# Side-chain choices for a minibinder against a thioredoxin-like fold protein

The site on this thioredoxin-like fold domain-containing protein posed a mixed chemical problem: a binder had to cover a patch of flexible, greasy methionines while accommodating the polar loops and charged side chains around it.

Target sequence: MKVEIFGSGCPRCKQTEKVMKMAVEELGTNATVEKVTDMMVMMEKGIISTPAVAIDGEIVLSGKIPSLEEAKKLLKNRL

Starting binder, 67 residues: SPARRARLIRILKALIKNEKRDLKAYLRKIKAGDLGGKTLEEALALYEEAARSIRESEALYARMVNN

This is the structural model for those sequences.
Amino acid sequence: MKVEIFGSGCPRCKQTEKVMKMAVEELGTNATVEKVTDMMVMMEKGIISTPAVAIDGEIVLSGKIPSLEEAKKLLKNRL
Amino acid sequence: SPARRARLIRILKALIKNEKRDLKAYLRKIKAGDLGGKTLEEALALYEEAARSIRESEALYARMVNN
């Protein structure tokens, strides 16, 4: 399972990365969490609002910071 | 293709608009003393990093529109 955080280094993007990493750790999954800042990649995926979160290539959240419980739910839906 | 290029330009324009809105909101929080547990120096560094990224996106936009 691959988690991607799309954003250009904004404060909300950094917080979102932190929350997603905490959720992965607390669930004990072997998911990887990567930050993606490449603008061409974001545009090709149609991302117009950041932070955005993709799990296995599917965008599951955009334009907001998830709570830890929200993040866990998003990951559990993919287990 | 011209259609794909036009689509990407529209997406980038929307992304820049939303990033600018969010950065203005963040600056308002800093001015109000709402630092989310960060020092002022840390908050300003995050602001400057985001501002630089927006300038890079604007430069990309200009190149795509002019080519």

Two binder helices faced the site. All structures and binding outcomes described here were computed, and none was measured. Mutations always refer to the binder, and each mutant was built on and compared with the current lead, initially the starting design.

1. L12→G removed a first-helix leucine that rested on target M39 and M43. The mutant came out ahead in the prediction and became the current lead. Glycine only grazed those methionines, but binder I16 and S57 reached target M39, and binder L15 shifted from there to target M42. Removing bulk may have let the helices settle differently, although binder E19 lost its hydrogen bond to target S8.

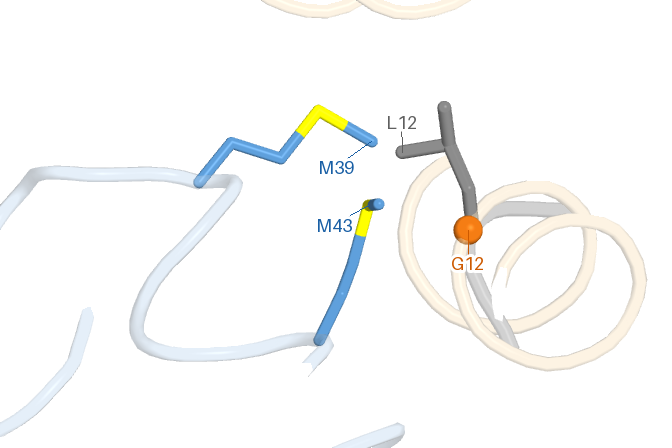
L12→G beside target M39 and M43, with the old side chain gray, the new one orange and target residues blue. Only one of the repeated predictions is pictured each time, with dashes for its possible hydrogen bonds; the text follows the consensus of the predictions, so the two can differ.

2. Y26→S/M64→G shrank a first-helix tyrosine lying on target P11 and a second-helix methionine lying on target M43. The pair ranked far lower and was dropped. No reliable bound arrangement emerged. Stripping nonpolar contacts from both ends of the interface was a plausible cause, but neither mutation was tested alone.

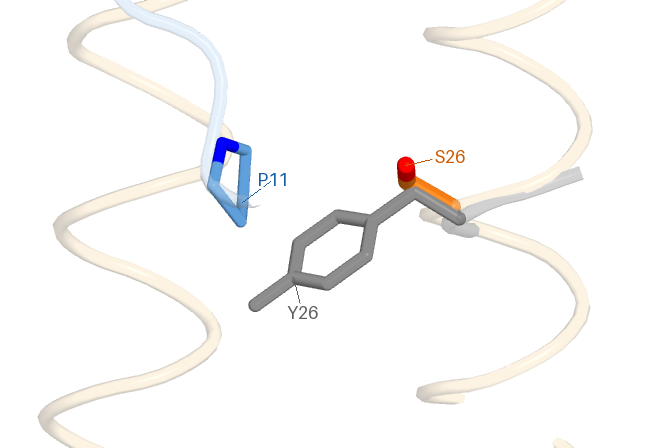
Y26→S near target P11.

3. L8→I/L46→V changed one leucine against target M43 and E44 and another against target P11 and K14. Together they were expected to hurt, so both leucines stayed. Binder V46 kept both partners, while I8 held only target M43. These beta-branched residues may have offered less reach or suited the helices less well.

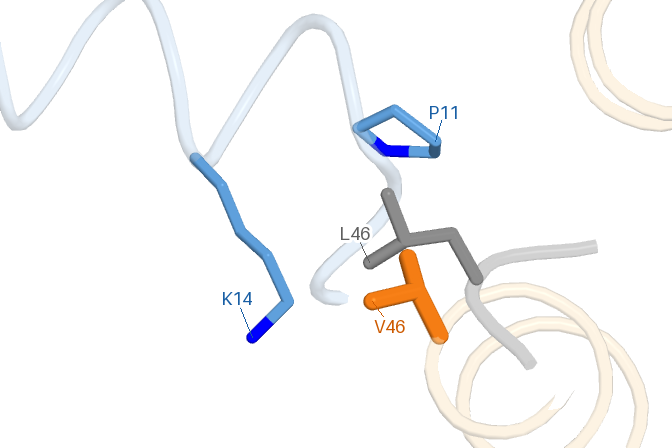
L46→V with target P11 and K14.

4. G12→L/I16→V restored leucine where glycine skimmed target M39 and M43, and shortened an isoleucine touching M39. This mutant came out behind in the prediction. The leucine regained both methionines, V16 made no steady contact, and binder L15 moved from target M42 back to M39. That reversal supported the idea that space at position 12 benefited its neighbors, though the valine could also have contributed.

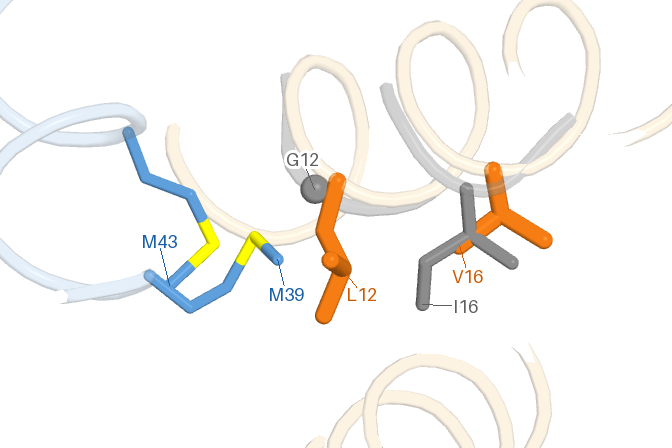
G12→L/I16→V beside target M39 and M43.

5. S57→Y enlarged a second-helix serine that touched target M39. It ranked higher and was carried forward. The tyrosine lay against target S8, M39 and M42 and hydrogen-bonded to the backbone of target T37. Binder L15 also regained target M39, and binder E19 formed hydrogen bonds with target S8 and T50. A ring with a polar tip probably suited this boundary between methionines and loops.

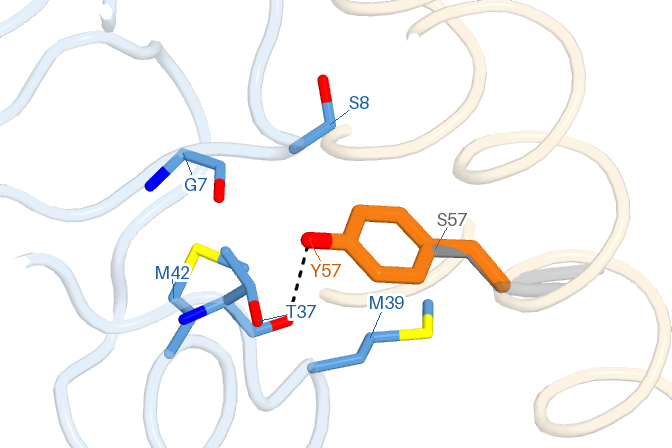
S57→Y among target G7, S8, T37, M39 and M42.

6. A14→Y replaced a first-helix alanine resting on target I48. The prediction was essentially unchanged, and alanine stayed. Tyrosine touched the same isoleucine, while binder Y61 reached target M39. The added ring found no new partner, which may explain the lack of benefit.

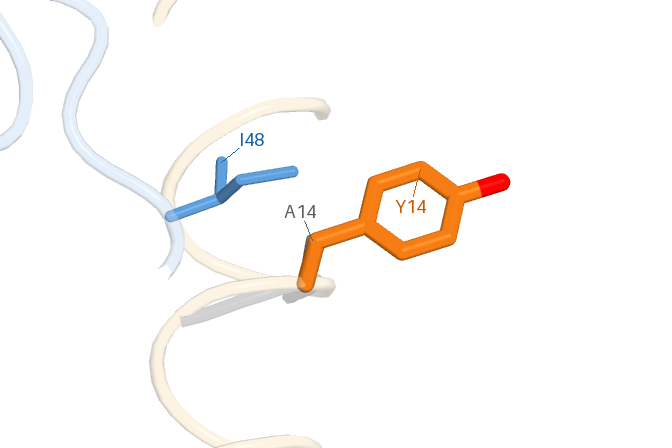
A14→Y next to target I48.

7. I11→W put tryptophan where isoleucine fitted against target M43, G46 and I48. The mutant came out far behind in the prediction. Tryptophan kept those partners, but binder L15 lost target M39 as binder Y61 gained it. The bulky ring may have disturbed the neighboring fit.

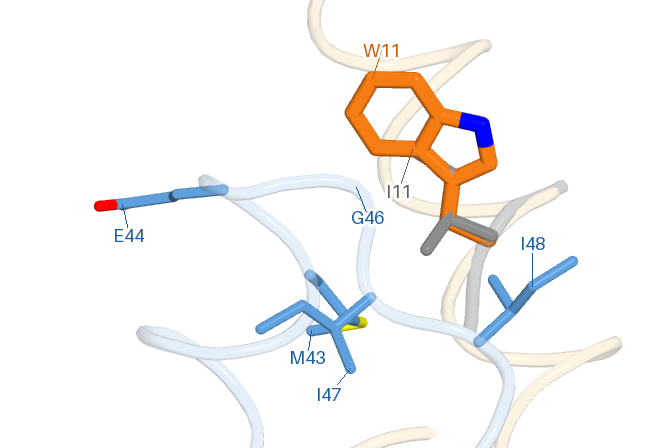
I11→W with target M43, E44, G46, I47 and I48.

8. Y57→P replaced the tyrosine spanning target S8, T37, M39 and M42. It ranked far lower. Proline retained only M39, and binder L60 and M64 lost target M39 and M43, respectively. Lacking a backbone amide hydrogen, proline probably distorted the second helix.

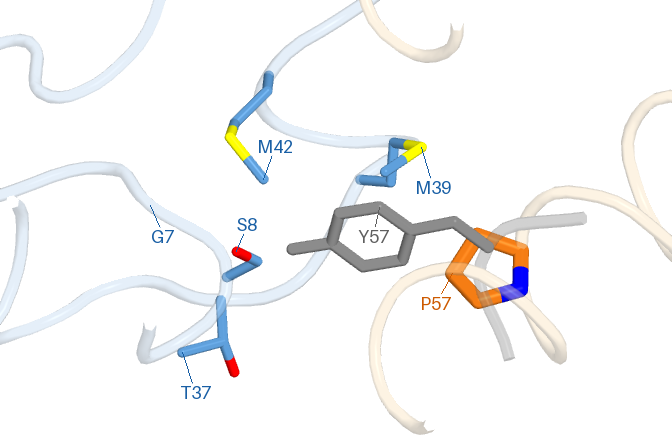
Y57→P among target G7, S8, T37, M39 and M42.

9. L15→V shortened the first-helix leucine seated among target M39, M42 and I48. This was expected to hurt badly. Valine no longer reached M42, binder Y57 lost that methionine too, and binder I11 lost target G46. Leucine's length appeared to support the whole nonpolar cluster.

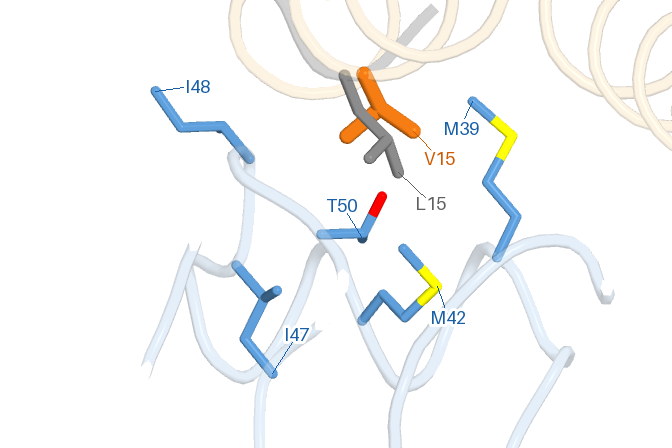
L15→V with target M39, M42, I47, I48 and T50.

10. R7→V/L15→F altered an arginine that merely brushed target M43 and E44, along with the leucine on target M39, M42 and I48. The pair ranked lower and was set aside. V7 had no lasting contact, while F15 kept leucine's partners. Binder N18 gained a hydrogen bond to target S49, but binder A50, S53 and Y57 lost packing against target C10, S8 and M42, respectively. The ring may have displaced the second helix, although its effect was not isolated.

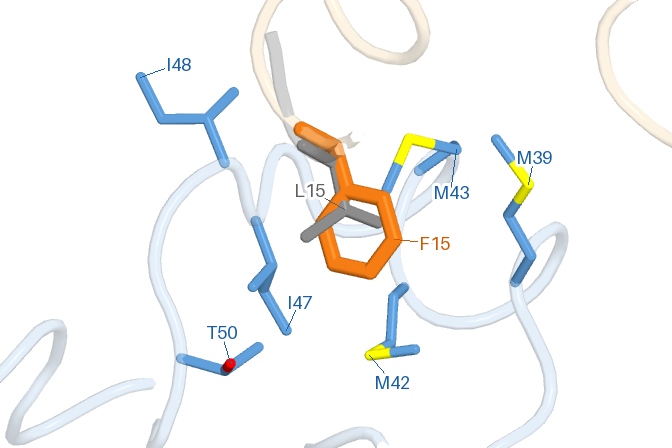
L15→F among target M39, M42, M43 and I48.

11. A50→V enlarged a second-helix alanine touching target C10. It ranked about level with the current lead and was not kept. Valine still met C10, but binder E49 lost its salt bridge to target K14, and binder S53 lost its hold on target S8. Those contacts may have been dispensable, or their loss offset.

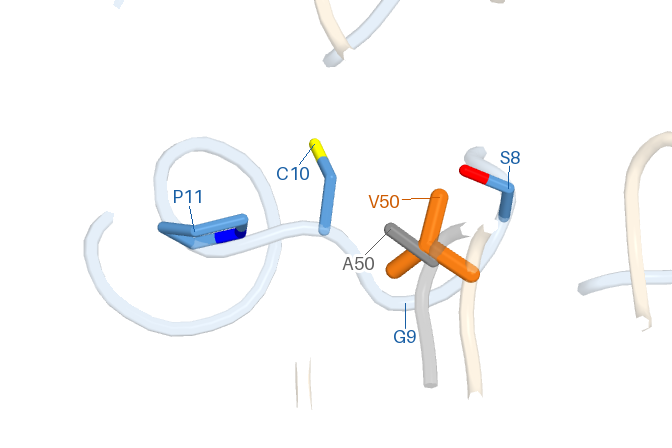
A50→V beside target S8, G9, C10 and P11.

12. A14→T/L60→F changed the alanine on target I48 and a second-helix leucine on target M39. The prediction put this pair ahead, making it the current lead. Threonine kept I48, phenylalanine covered target M40 as well as M39, and binder Y61 also met M39. Aromatic rings pack well against methionine, so wider coverage was a likely contributor, though the two mutations shared the credit.

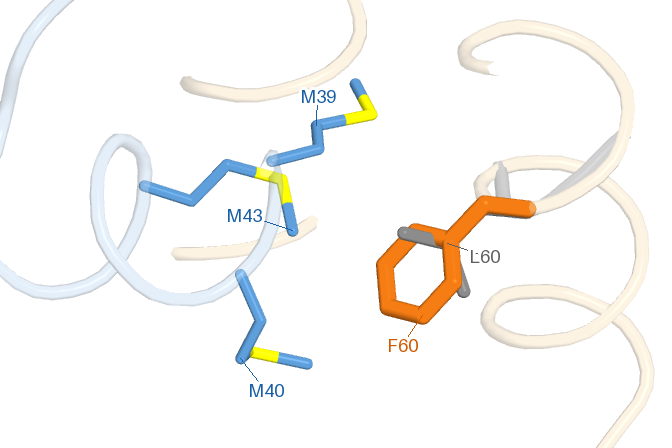
L60→F with target M39, M40 and M43.

13. I11→T/F60→L replaced the isoleucine on target M43, G46 and I48 and reverted the phenylalanine on target M39 and M40. The mutant ranked lower. Threonine lost I48 and leucine lost M40, so reduced nonpolar coverage on either helix could have been responsible.

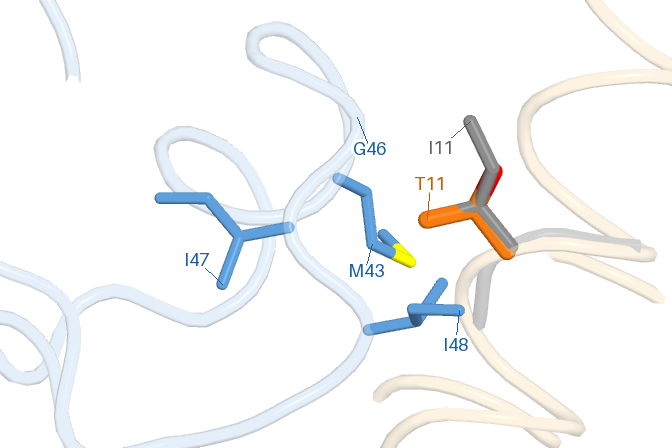
I11→T near target M43, G46, I47 and I48.

14. Y57→E exchanged the tyrosine contacting target S8, T37, M39 and M42 for glutamate. The prediction hardly moved, and tyrosine was retained. Glutamate touched only M39. Binder N18 gained a hydrogen bond to target S49, while binder E19 and A50 lost target T50 and C10, respectively. The contacts did not explain the tie, which suggested that neither the ring nor its hydrogen bond was essential in this background.

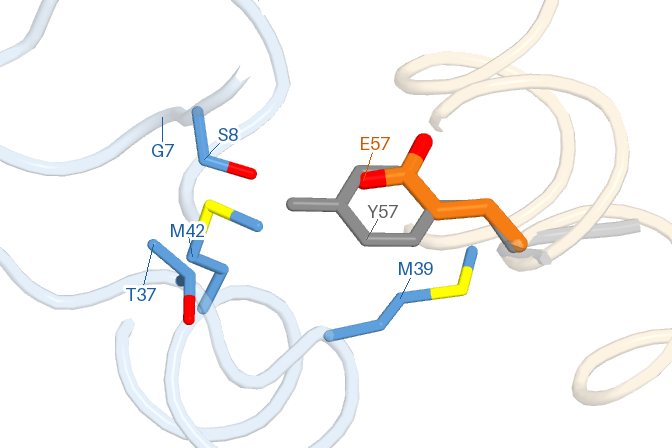
Y57→E among target G7, S8, T37, M39 and M42.

15. I11→Y/E49→D changed the isoleucine against target M43, G46 and I48 and shortened the glutamate paired with target K14. The combination was expected to hurt and was discarded. Both new residues kept those partners, and binder F60 added target M43, so the contacts gave no clear cause. A poor aromatic fit at position 11 would have been consistent with the tryptophan result.

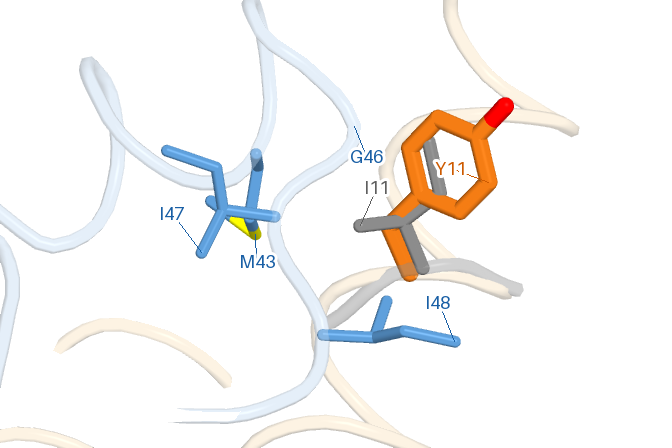
I11→Y near target M43, G46, I47 and I48.

16. E19→R/M64→F replaced a glutamate hydrogen-bonded to target S8 and T50 and a methionine that by then lay on target M40 and M43. The mutant ranked higher and became the current lead. Arginine only skimmed target G9, C10 and T50, while phenylalanine kept both methionines. Binder N18 gained a hydrogen bond to target S49, and binder A50 lost target C10. Firmer aromatic packing or removal of a partly buried acid may have helped, but the two could not be separated.

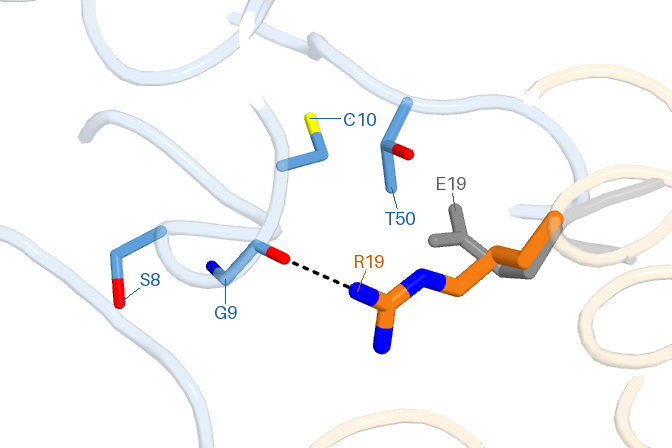
E19→R beside target S8, G9, C10 and T50.

17. L8→F placed a ring where leucine lay against target M43 and E44. It came out far behind in the prediction. Phenylalanine kept both partners, but binder R4 lost its salt bridge to target E44. Crowding at this end of the first helix was a possible cause.

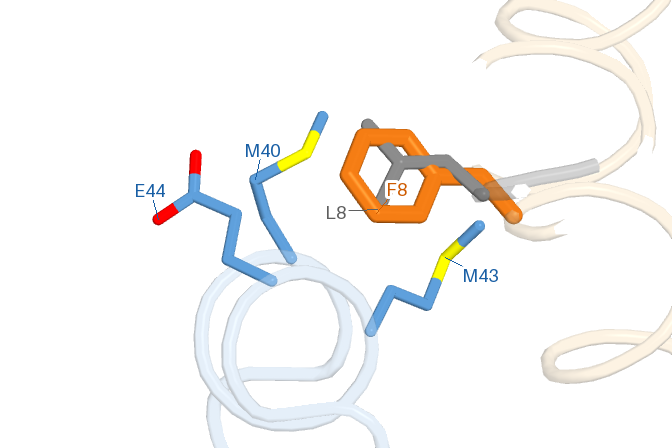
L8→F with target M40, M43 and E44.

18. R4→S removed the first-helix arginine that paired with target E44. The ranking stayed about the same, and the current lead stood. Serine made no stable target contact. The salt bridge therefore seemed to add little, and its loss alone was unlikely to explain the previous mutant.

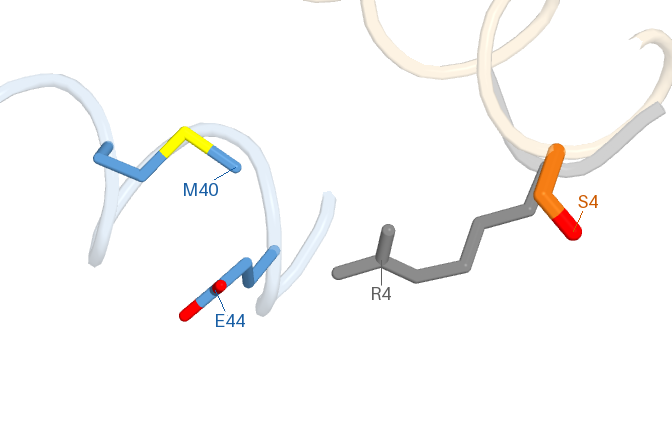
R4→S near target M40 and E44.

The best design was mutant 16, which carried L12→G/A14→T/E19→R/S57→Y/L60→F/M64→F. It ranked far higher than the starting binder, and its interface was predicted with confidence.

Final sequence: SPARRARLIRIGKTLIKNRKRDLKAYLRKIKAGDLGGKTLEEALALYEEAARSIREYEAFYARFVNN

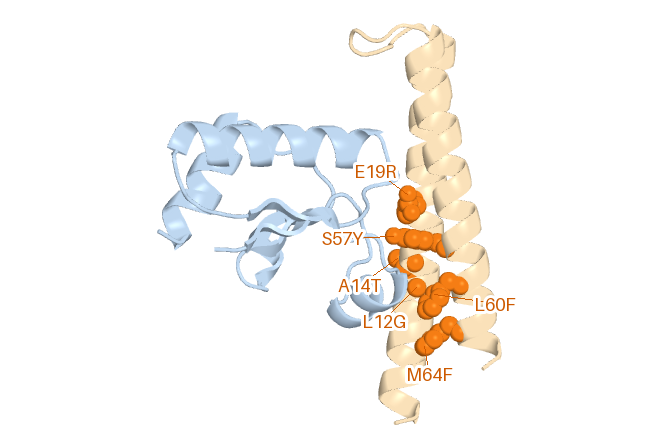
The final complex, with the target pale blue, the binder pale orange and side chains that differ from the start as orange spheres.

For this target, the predictions favored medium-sized aliphatic side chains on the first helix, with binder L8, I11 and L15 covering target M39, M42, M43 and I48, and glycine at position 12 leaving room beside them. On the second helix they favored broad coverage of the methionines by binder Y57, F60 and F64, although glutamate did about as well at 57 and each phenylalanine arrived with another mutation. At the rim, the best design kept binder Y26 on target P11, hydrogen bonds from binder N18 to target I48 and S49, and salt bridges from binder D22 and E49 to target R12 and K14, none tested by a single mutation. Binder positions 4, 14 and 50 tolerated the substitutions tried. The predictions most strongly disfavored large rings at 8 or 11, valine at 15, proline at 57, and trimming positions 26 and 64 together.